A histidine stands out among the leucines and phenylalanine of a strand at the binding site of our target, DNA-directed RNA polymerase subunit M from Acidianus (the sequence may cover just one domain). The binder is a nanobody. Every structure and binding effect described here comes from computation, not measurement.

Target: MTNKKEKRTAIITQSDFLYGICVFRGQFLEHLFLDKNKDKLINSFKTSSIYNEVNTFDEDPLLKSICQNILDKLSQKINKIKS

Starting nanobody: QVQLVESGGGPVEAGGSLRLSCAASGRTSRVKTMAWFRQAPGKEREFLSVLRWRDGSTSIADSVKGRFTMSRDPAKITVYLQMNGLKPEDTAVYYCAASSINIYGYYENEFLYDDWGQGTQVTVSS

Predicted complex (target, then binder):
Amino acid sequence: MTNKKEKRTAIITQSDFLYGICVFRGQFLEHLFLDKNKDKLINSFKTSSIYNEVNTFDEDPLLKSICQNILDKLSQKINKIKS
Amino acid sequence: QVQLVESGGGPVEAGGSLRLSCAASGRTSRVKTMAWFRQAPGKEREFLSVLRWRDGSTSIADSVKGRFTMSRDPAKITVYLQMNGLKPEDTAVYYCAASSINIYGYYENEFLYDDWGQGTQVTVSS
Repeated sequence: MTNKKEKRTAIITQSDFLYGICVFRGQFLEHLFLDKNKDKLINSFKTSSIYNEVNTFDEDPLLKSICQNILDKLSQKINKIKS
Repeated sequence: QVQLVESGGGPVEAGGSLRLSCAASGRTSRVKTMAWFRQAPGKEREFLSVLRWRDGSTSIADSVKGRFTMSRDPAKITVYLQMNGLKPEDTAVYYCAASSINIYGYYENEFLYDDWGQGTQVTVSS
């Protein structure tokens, strides 16, 4: 019998206009939710089957840094296209 | 690594149809999201469509909505792009891309895709 499950961590962060939720399994990014509207982002995440698989929220500084880097690169690329 | 091979491109008359295929091989168990992009001469690469393997759901770019449809073969890691009502401005190299991440929103960003095919040329004559 095992009572140990692989931990899934959700990280919410923002870069400029872009909000994101990164869902990690350990240190591996599994799911990436993105929206310019924070409420829509959260609703999309909470209505997904992924929400029920998450164990912890916003508790890991390393994962926060990884997620932040991803969003920073995305928001910069999107802004470059607009300019 | 995942290898992607596009096929089905070629010349077609305006108003015609083509069906592109993209077959994945290698570490295909890692494929979570697949997408179609295209690049016309002198333009930046443009997102067309995405499919999430978890549930088969798709999203399609507004510029081709109603004309292009993305689908999959559930028996193998292969996706299709059905292109109807083709116009000269659809002339481009069409690329297949894959990601090991399930992507929800802003999936048009090339940064999110790990593996790319060589591309297949579609030429629409007027």

Numbering runs sequentially along each chain, not by an antibody scheme. R54, in CDR2, and the CDR3 positions from 101 to 112 belong to the binder; all other numbered residues are the target's.

At the start, binder N102 and Y104 pair through backbone hydrogen bonds with target E30, L32 and L34, and both touch that histidine, H31. Binder Y106 lies against target F17, L18, L34, D35 and I78, while F111 and L112 meet helical L74. Binder R54 forms a salt bridge with target E53. Each variant is made from, and compared with, the best design so far, called the parent sequence.

With N109L, does the binder become less sticky toward the target?

Prediction: No, it becomes stickier. The asparagine only grazes I78 on the target's helix, whereas leucine rests against it. A nonpolar side chain probably suits this greasy neighbor better than an amide does. N109L joins the parent sequence.

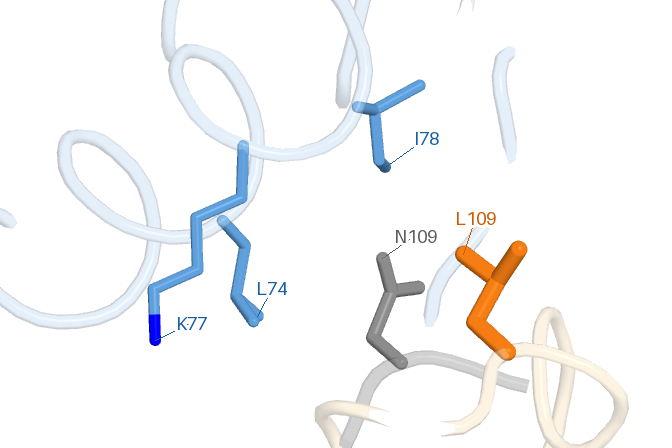
N109L near target L74, K77 and I78, with the old side chain gray, the new one orange and target residues blue. Each close-up shows one of several predicted models, with close polar atoms joined by dashes; the discussion ignores those that don't recur across predictions.

What binding outcome is expected for I101Y/F111W?

Prediction: Likely much impaired, so the parent sequence stands. At the strand, tyrosine 101 adds target E30 and L32 to the isoleucine's contact with L29. At the helix, tryptophan 111 keeps K77 and I81 but loses L74. Both changes add bulk, and this variant alone cannot divide the blame.

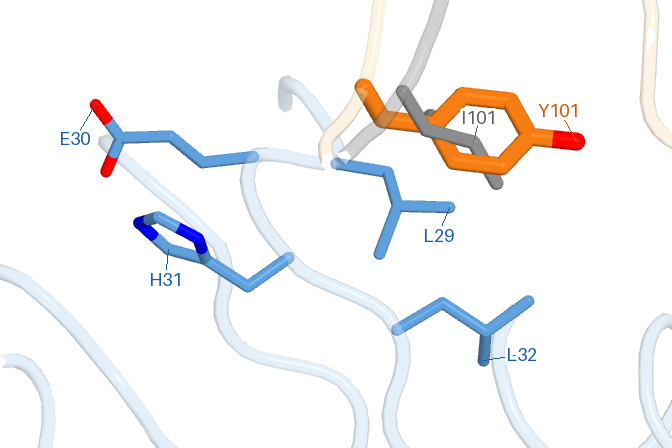
I101Y beside target L29, E30, H31 and L32.

Where does Y106V stand relative to the parent sequence?

Prediction: Far behind, and it is dropped. The tyrosine spans target L18, L34, D35 and I78, linking strands to helix. With valine, no reliable bound arrangement emerges. Valine is hydrophobic but presumably too short to bridge these residues.

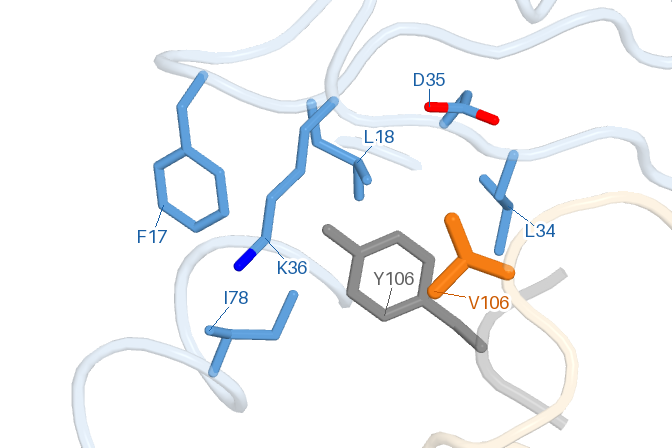
Y106V with target F17, L18, L34, D35 and I78.

Does Y104R loosen the binder's hold?

Prediction: No, the hold is about the same, and tyrosine stays. Arginine preserves the backbone hydrogen bonds to target L32 and L34 and the contact with F33. Its long chain and flat guanidinium group may substitute for a ring.

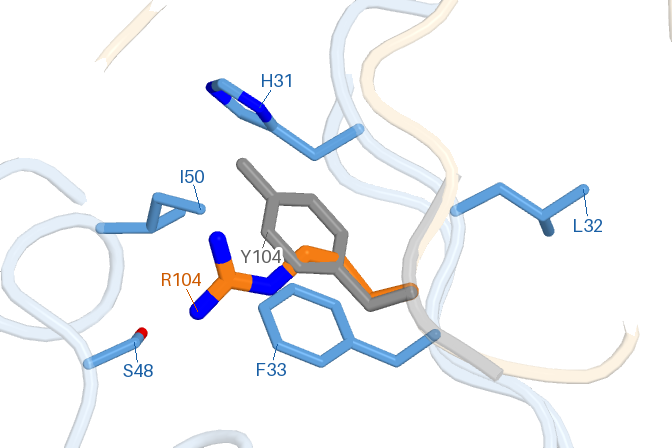
Y104R near target H31, L32, F33 and I50.

How is G105I expected to affect binding?

Prediction: Likely a severe loss, so glycine remains. The glycine just brushes target L34, and the isoleucine variant cannot be placed on the target with confidence. Between the strand-pairing residue 104 and Y106, the loop may need glycine's small size or backbone freedom.

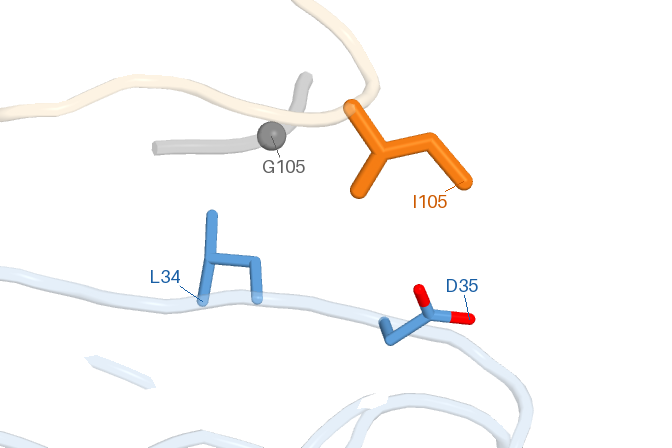
G105I beside target L34 and D35.

Where does R54I/Y106G fall against the parent sequence?

Prediction: Far behind, and neither change is kept. R54 packs against target I50 and pairs with E53, though it also sits near the like charge of R8. Isoleucine gives up the salt bridge and only skims H31 and I50. Glycine 106 reduces the tyrosine's broad contact to a light touch on L34, and binder Y104 loses its backbone bond to L34. Either change could be costly.

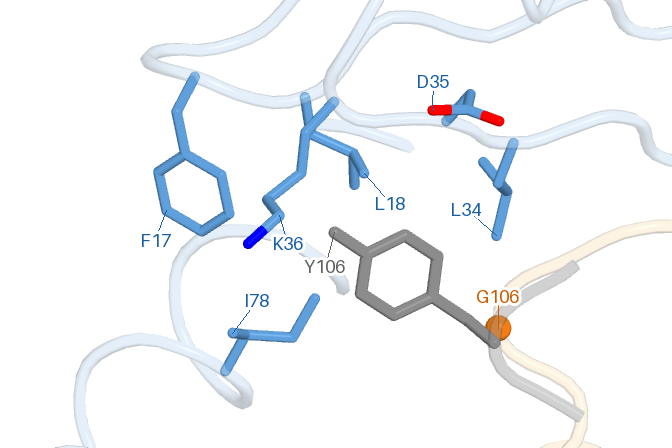
Y106G with target F17, L18, L34, D35 and I78.

Is the binder less sticky with Y104D?

Prediction: Yes, less sticky, so the change is discarded. Aspartate still bonds through its backbone to target L32 and L34 and still meets F33, so the contacts do not explain the loss. A short, charged side chain may cover the phenylalanine poorly.

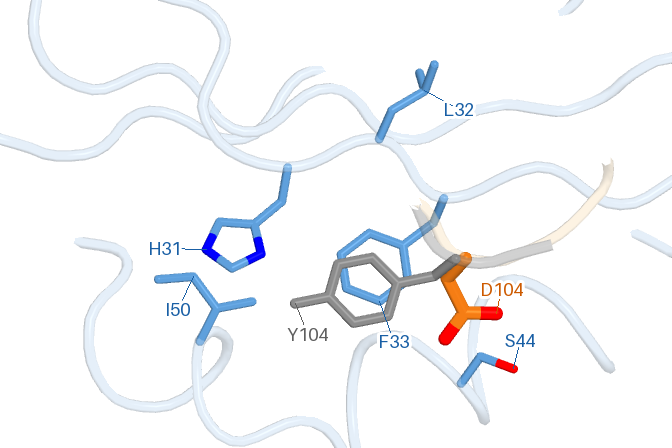
Y104D near target H31, L32, F33 and I50.

What is the expected effect of Y104S?

Prediction: Binding is likely impaired, and tyrosine stays. Again the backbone bonds and the contact with target F33 survive. Since neutral serine and acidic aspartate both fall short while arginine holds level, size may be what they lack.

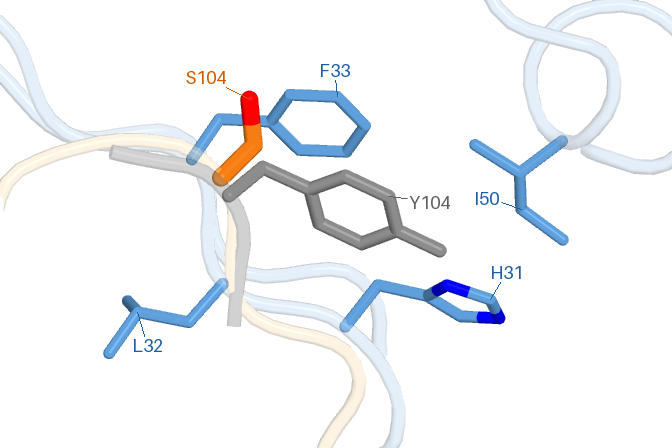
Y104S near target H31, L32, F33 and I50.

How does Y104K/F111Y compare with the parent sequence?

Prediction: It falls far behind and is set aside. Lysine 104 retains the strand pairing and the contact with target F33. Tyrosine 111 shifts along the target's helix, keeping L74 and K77 but trading I81 for K73. These modest differences do not account for so large a drop, and neither change is tested alone.

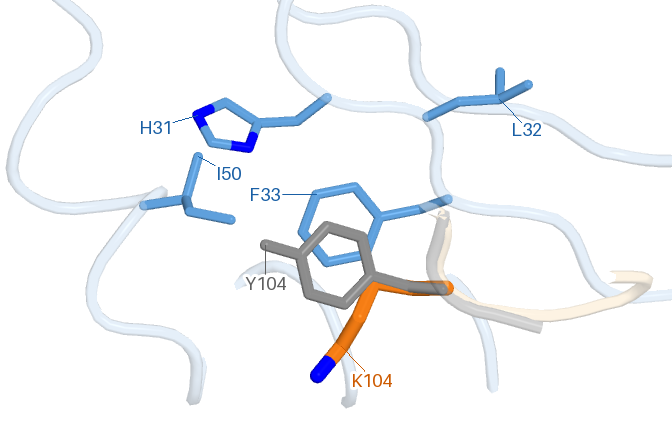
Y104K near target H31, L32, F33 and I50.

Does I103H weaken binding?

Prediction: No, binding is about equal, and the parent sequence is unchanged. Isoleucine and histidine each make only glancing contact with target L32, which may be why the difference in polarity matters little.

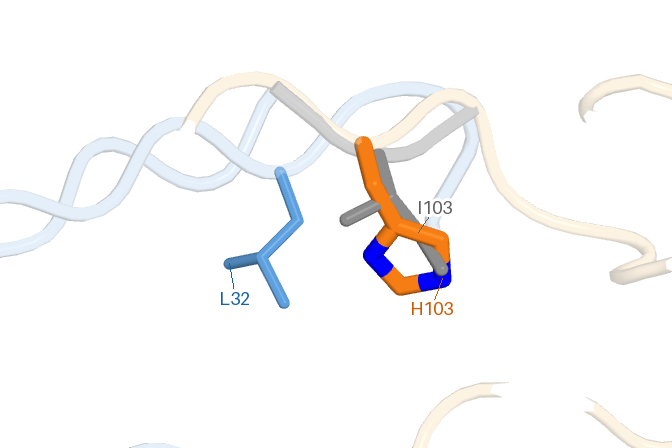
I103H beside target L32.

What outcome is expected from Y106S?

Prediction: Binding is likely much impaired, so tyrosine remains. The contacts with target L18, L34, D35 and I78 give way to a model with no dependable binding position. Serine offers a hydroxyl without the ring, which suggests that the ring is what this patch needs.

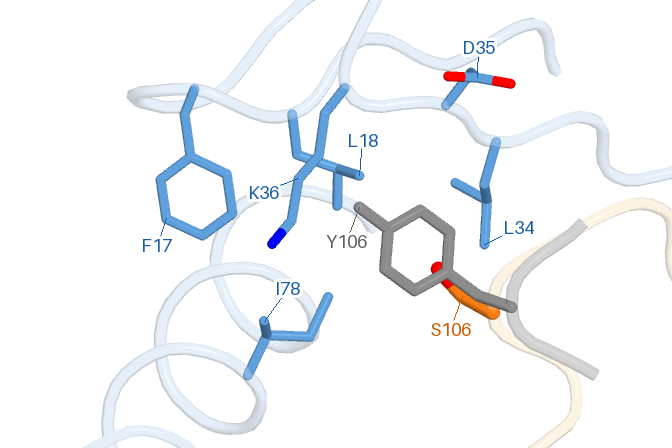
Y106S with target F17, L18, L34, D35 and I78.

Where does Y106R stand?

Prediction: Behind the parent sequence, and it is not kept. Arginine holds on to target L34 but loses L18, D35 and I78. Its length and flat tip may partly mimic tyrosine, making the loss milder than with valine or serine.

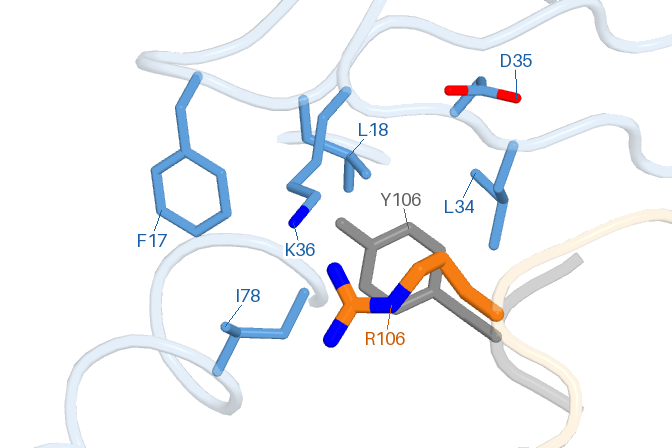
Y106R with target F17, L18, L34, D35 and I78.

With G105Y, is the binder less sticky?

Prediction: Yes, much less, and glycine stays. Where glycine lightly meets target L34, tyrosine leaves the whole complex uncertain. As with isoleucine, a bulky side chain seems incompatible with this stretch of the loop.

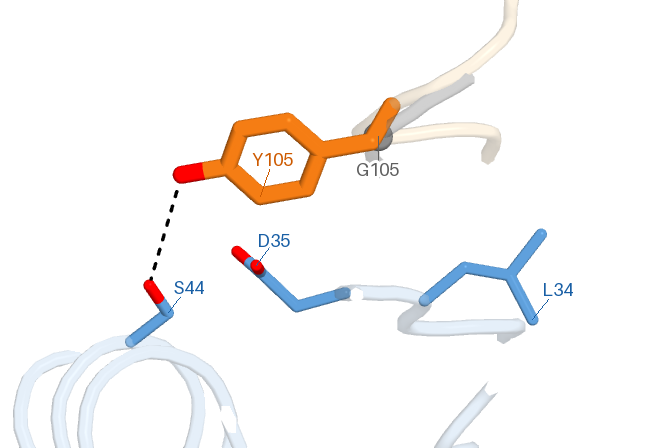
G105Y near target L34, D35 and S44.

What should we expect of G105T?

Prediction: Likely impaired binding, so it is dropped. Threonine gains a hydrogen bond to the backbone of target L34. However, binder Y104 loses its backbone bonds to L32 and L34, and Y106 loses D35. The new bond apparently cannot repay the disturbance to its neighbors.

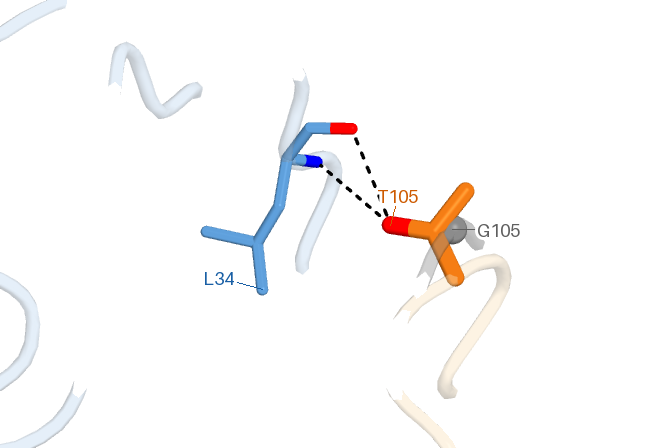
G105T beside target L34.

How does F111W alone compare with the parent sequence?

Prediction: It falls behind and is not adopted. Tryptophan keeps target L74 and K77 and exchanges I81 for I78. The larger ring may fit this helical surface less well. The loss is smaller than with I101Y/F111W, suggesting that I101Y also costs something in that pair.

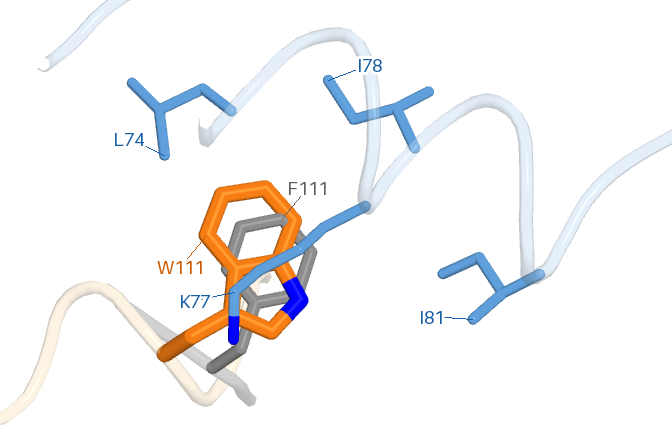
F111W against target L74, K77, I78 and I81.

Does E110D/F111I make the binder less sticky?

Prediction: No, it becomes stickier. Glutamate 110 has no lasting contact with the target, whereas the shorter aspartate forms a salt bridge with K77. Isoleucine 111 keeps L74 and K77 while releasing I81. The new charge pair is a plausible source of the gain, but the changes are not tested separately. Both join N109L in the parent sequence.

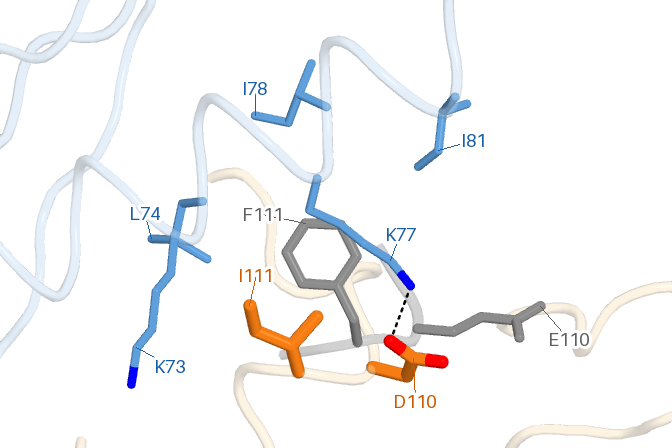
E110D/F111I against target K73, L74, K77, I78 and I81.

What is the expected binding outcome of I103Y?

Prediction: Likely impaired, so isoleucine stays. Tyrosine turns a faint touch on target L32 into real packing, but binder I101 loses L32 and meets H31 instead. The large ring may displace its neighbor, gaining one contact at the expense of another.

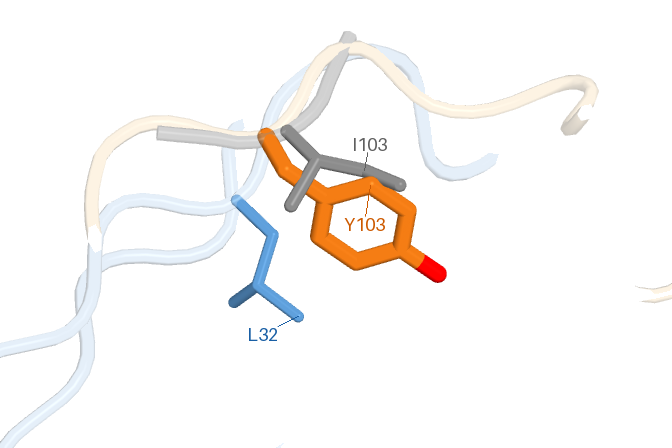
I103Y beside target L32.

Where does N102S stand relative to the parent sequence?

Prediction: Ahead. Serine keeps the backbone pairing with target E30 and L32, along with the hydrogen bond and packing at H31, and gives up asparagine's additional bond to the E30 backbone. Binder Y104 meanwhile leaves H31 and settles against I50. The smaller polar residue may let the loop seat more comfortably. N102S is carried forward.

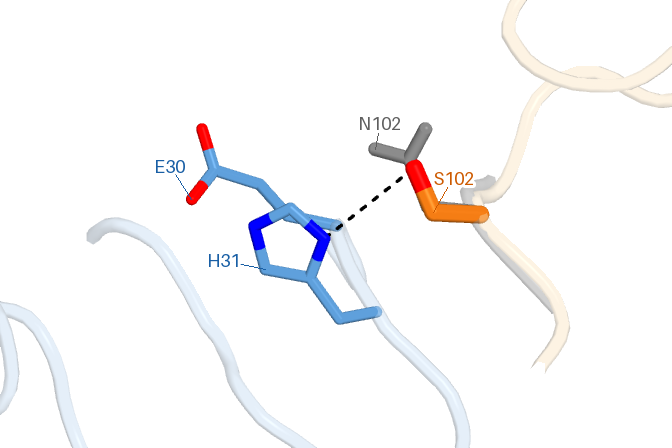
N102S beside target E30 and H31.

Does Y106E loosen the binder's hold?

Prediction: Yes, greatly, and tyrosine remains. Of the tyrosine's partners, target L18, L34, D35 and I78, glutamate retains only L34. Binder L109 picks up L74, evidently without making up the loss. A carboxylate is probably ill suited to a largely hydrophobic patch bordered by acidic D35.

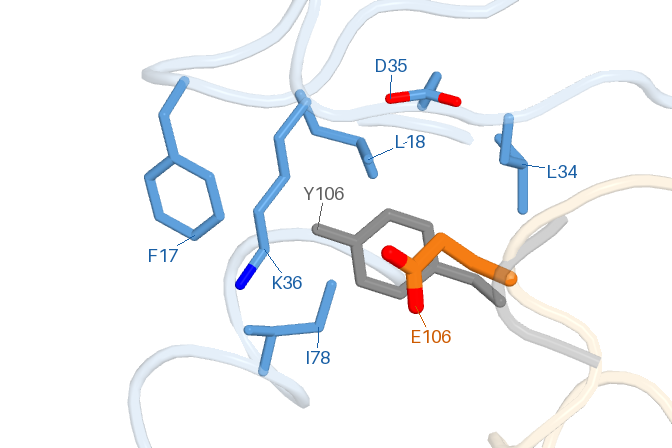
Y106E with target F17, L18, L34, D35 and I78.

The best design overall carries N102S/N109L/E110D/F111I. It is predicted to bind far better than the starting nanobody, and its interface is modelled with confidence.

Final nanobody: QVQLVESGGGPVEAGGSLRLSCAASGRTSRVKTMAWFRQAPGKEREFLSVLRWRDGSTSIADSVKGRFTMSRDPAKITVYLQMNGLKPEDTAVYYCAASSISIYGYYELDILYDDWGQGTQVTVSS

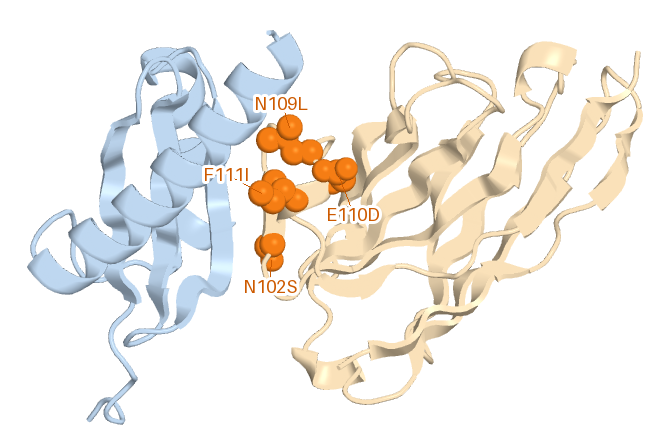
The whole final complex, with the target pale blue, the binder pale orange and the side chains that differ from the start as orange spheres.

The predictions favor a CDR3 that pairs its backbone with the target's strand at E30, L32 and L34. Along that strand they favor a small polar residue at binder 102 to bond with target H31, a large side chain such as tyrosine or arginine at 104 over F33, and glycine at 105. Tyrosine at 106, spanning target L18, L34, D35 and I78, outperforms every replacement tried.

At the target's helix, they favor leucine at binder 109 against I78, and aspartate at 110 together with isoleucine at 111 against K77. The final model also retains binder I101 on the strand, L112 on target L74, and R54 on S49, I50 and E53, though their individual contributions are not isolated. The predictions argue against adding a side chain at 105, shortening 104, placing a small or charged residue at 106, or using tyrosine at 103 or tryptophan at 111.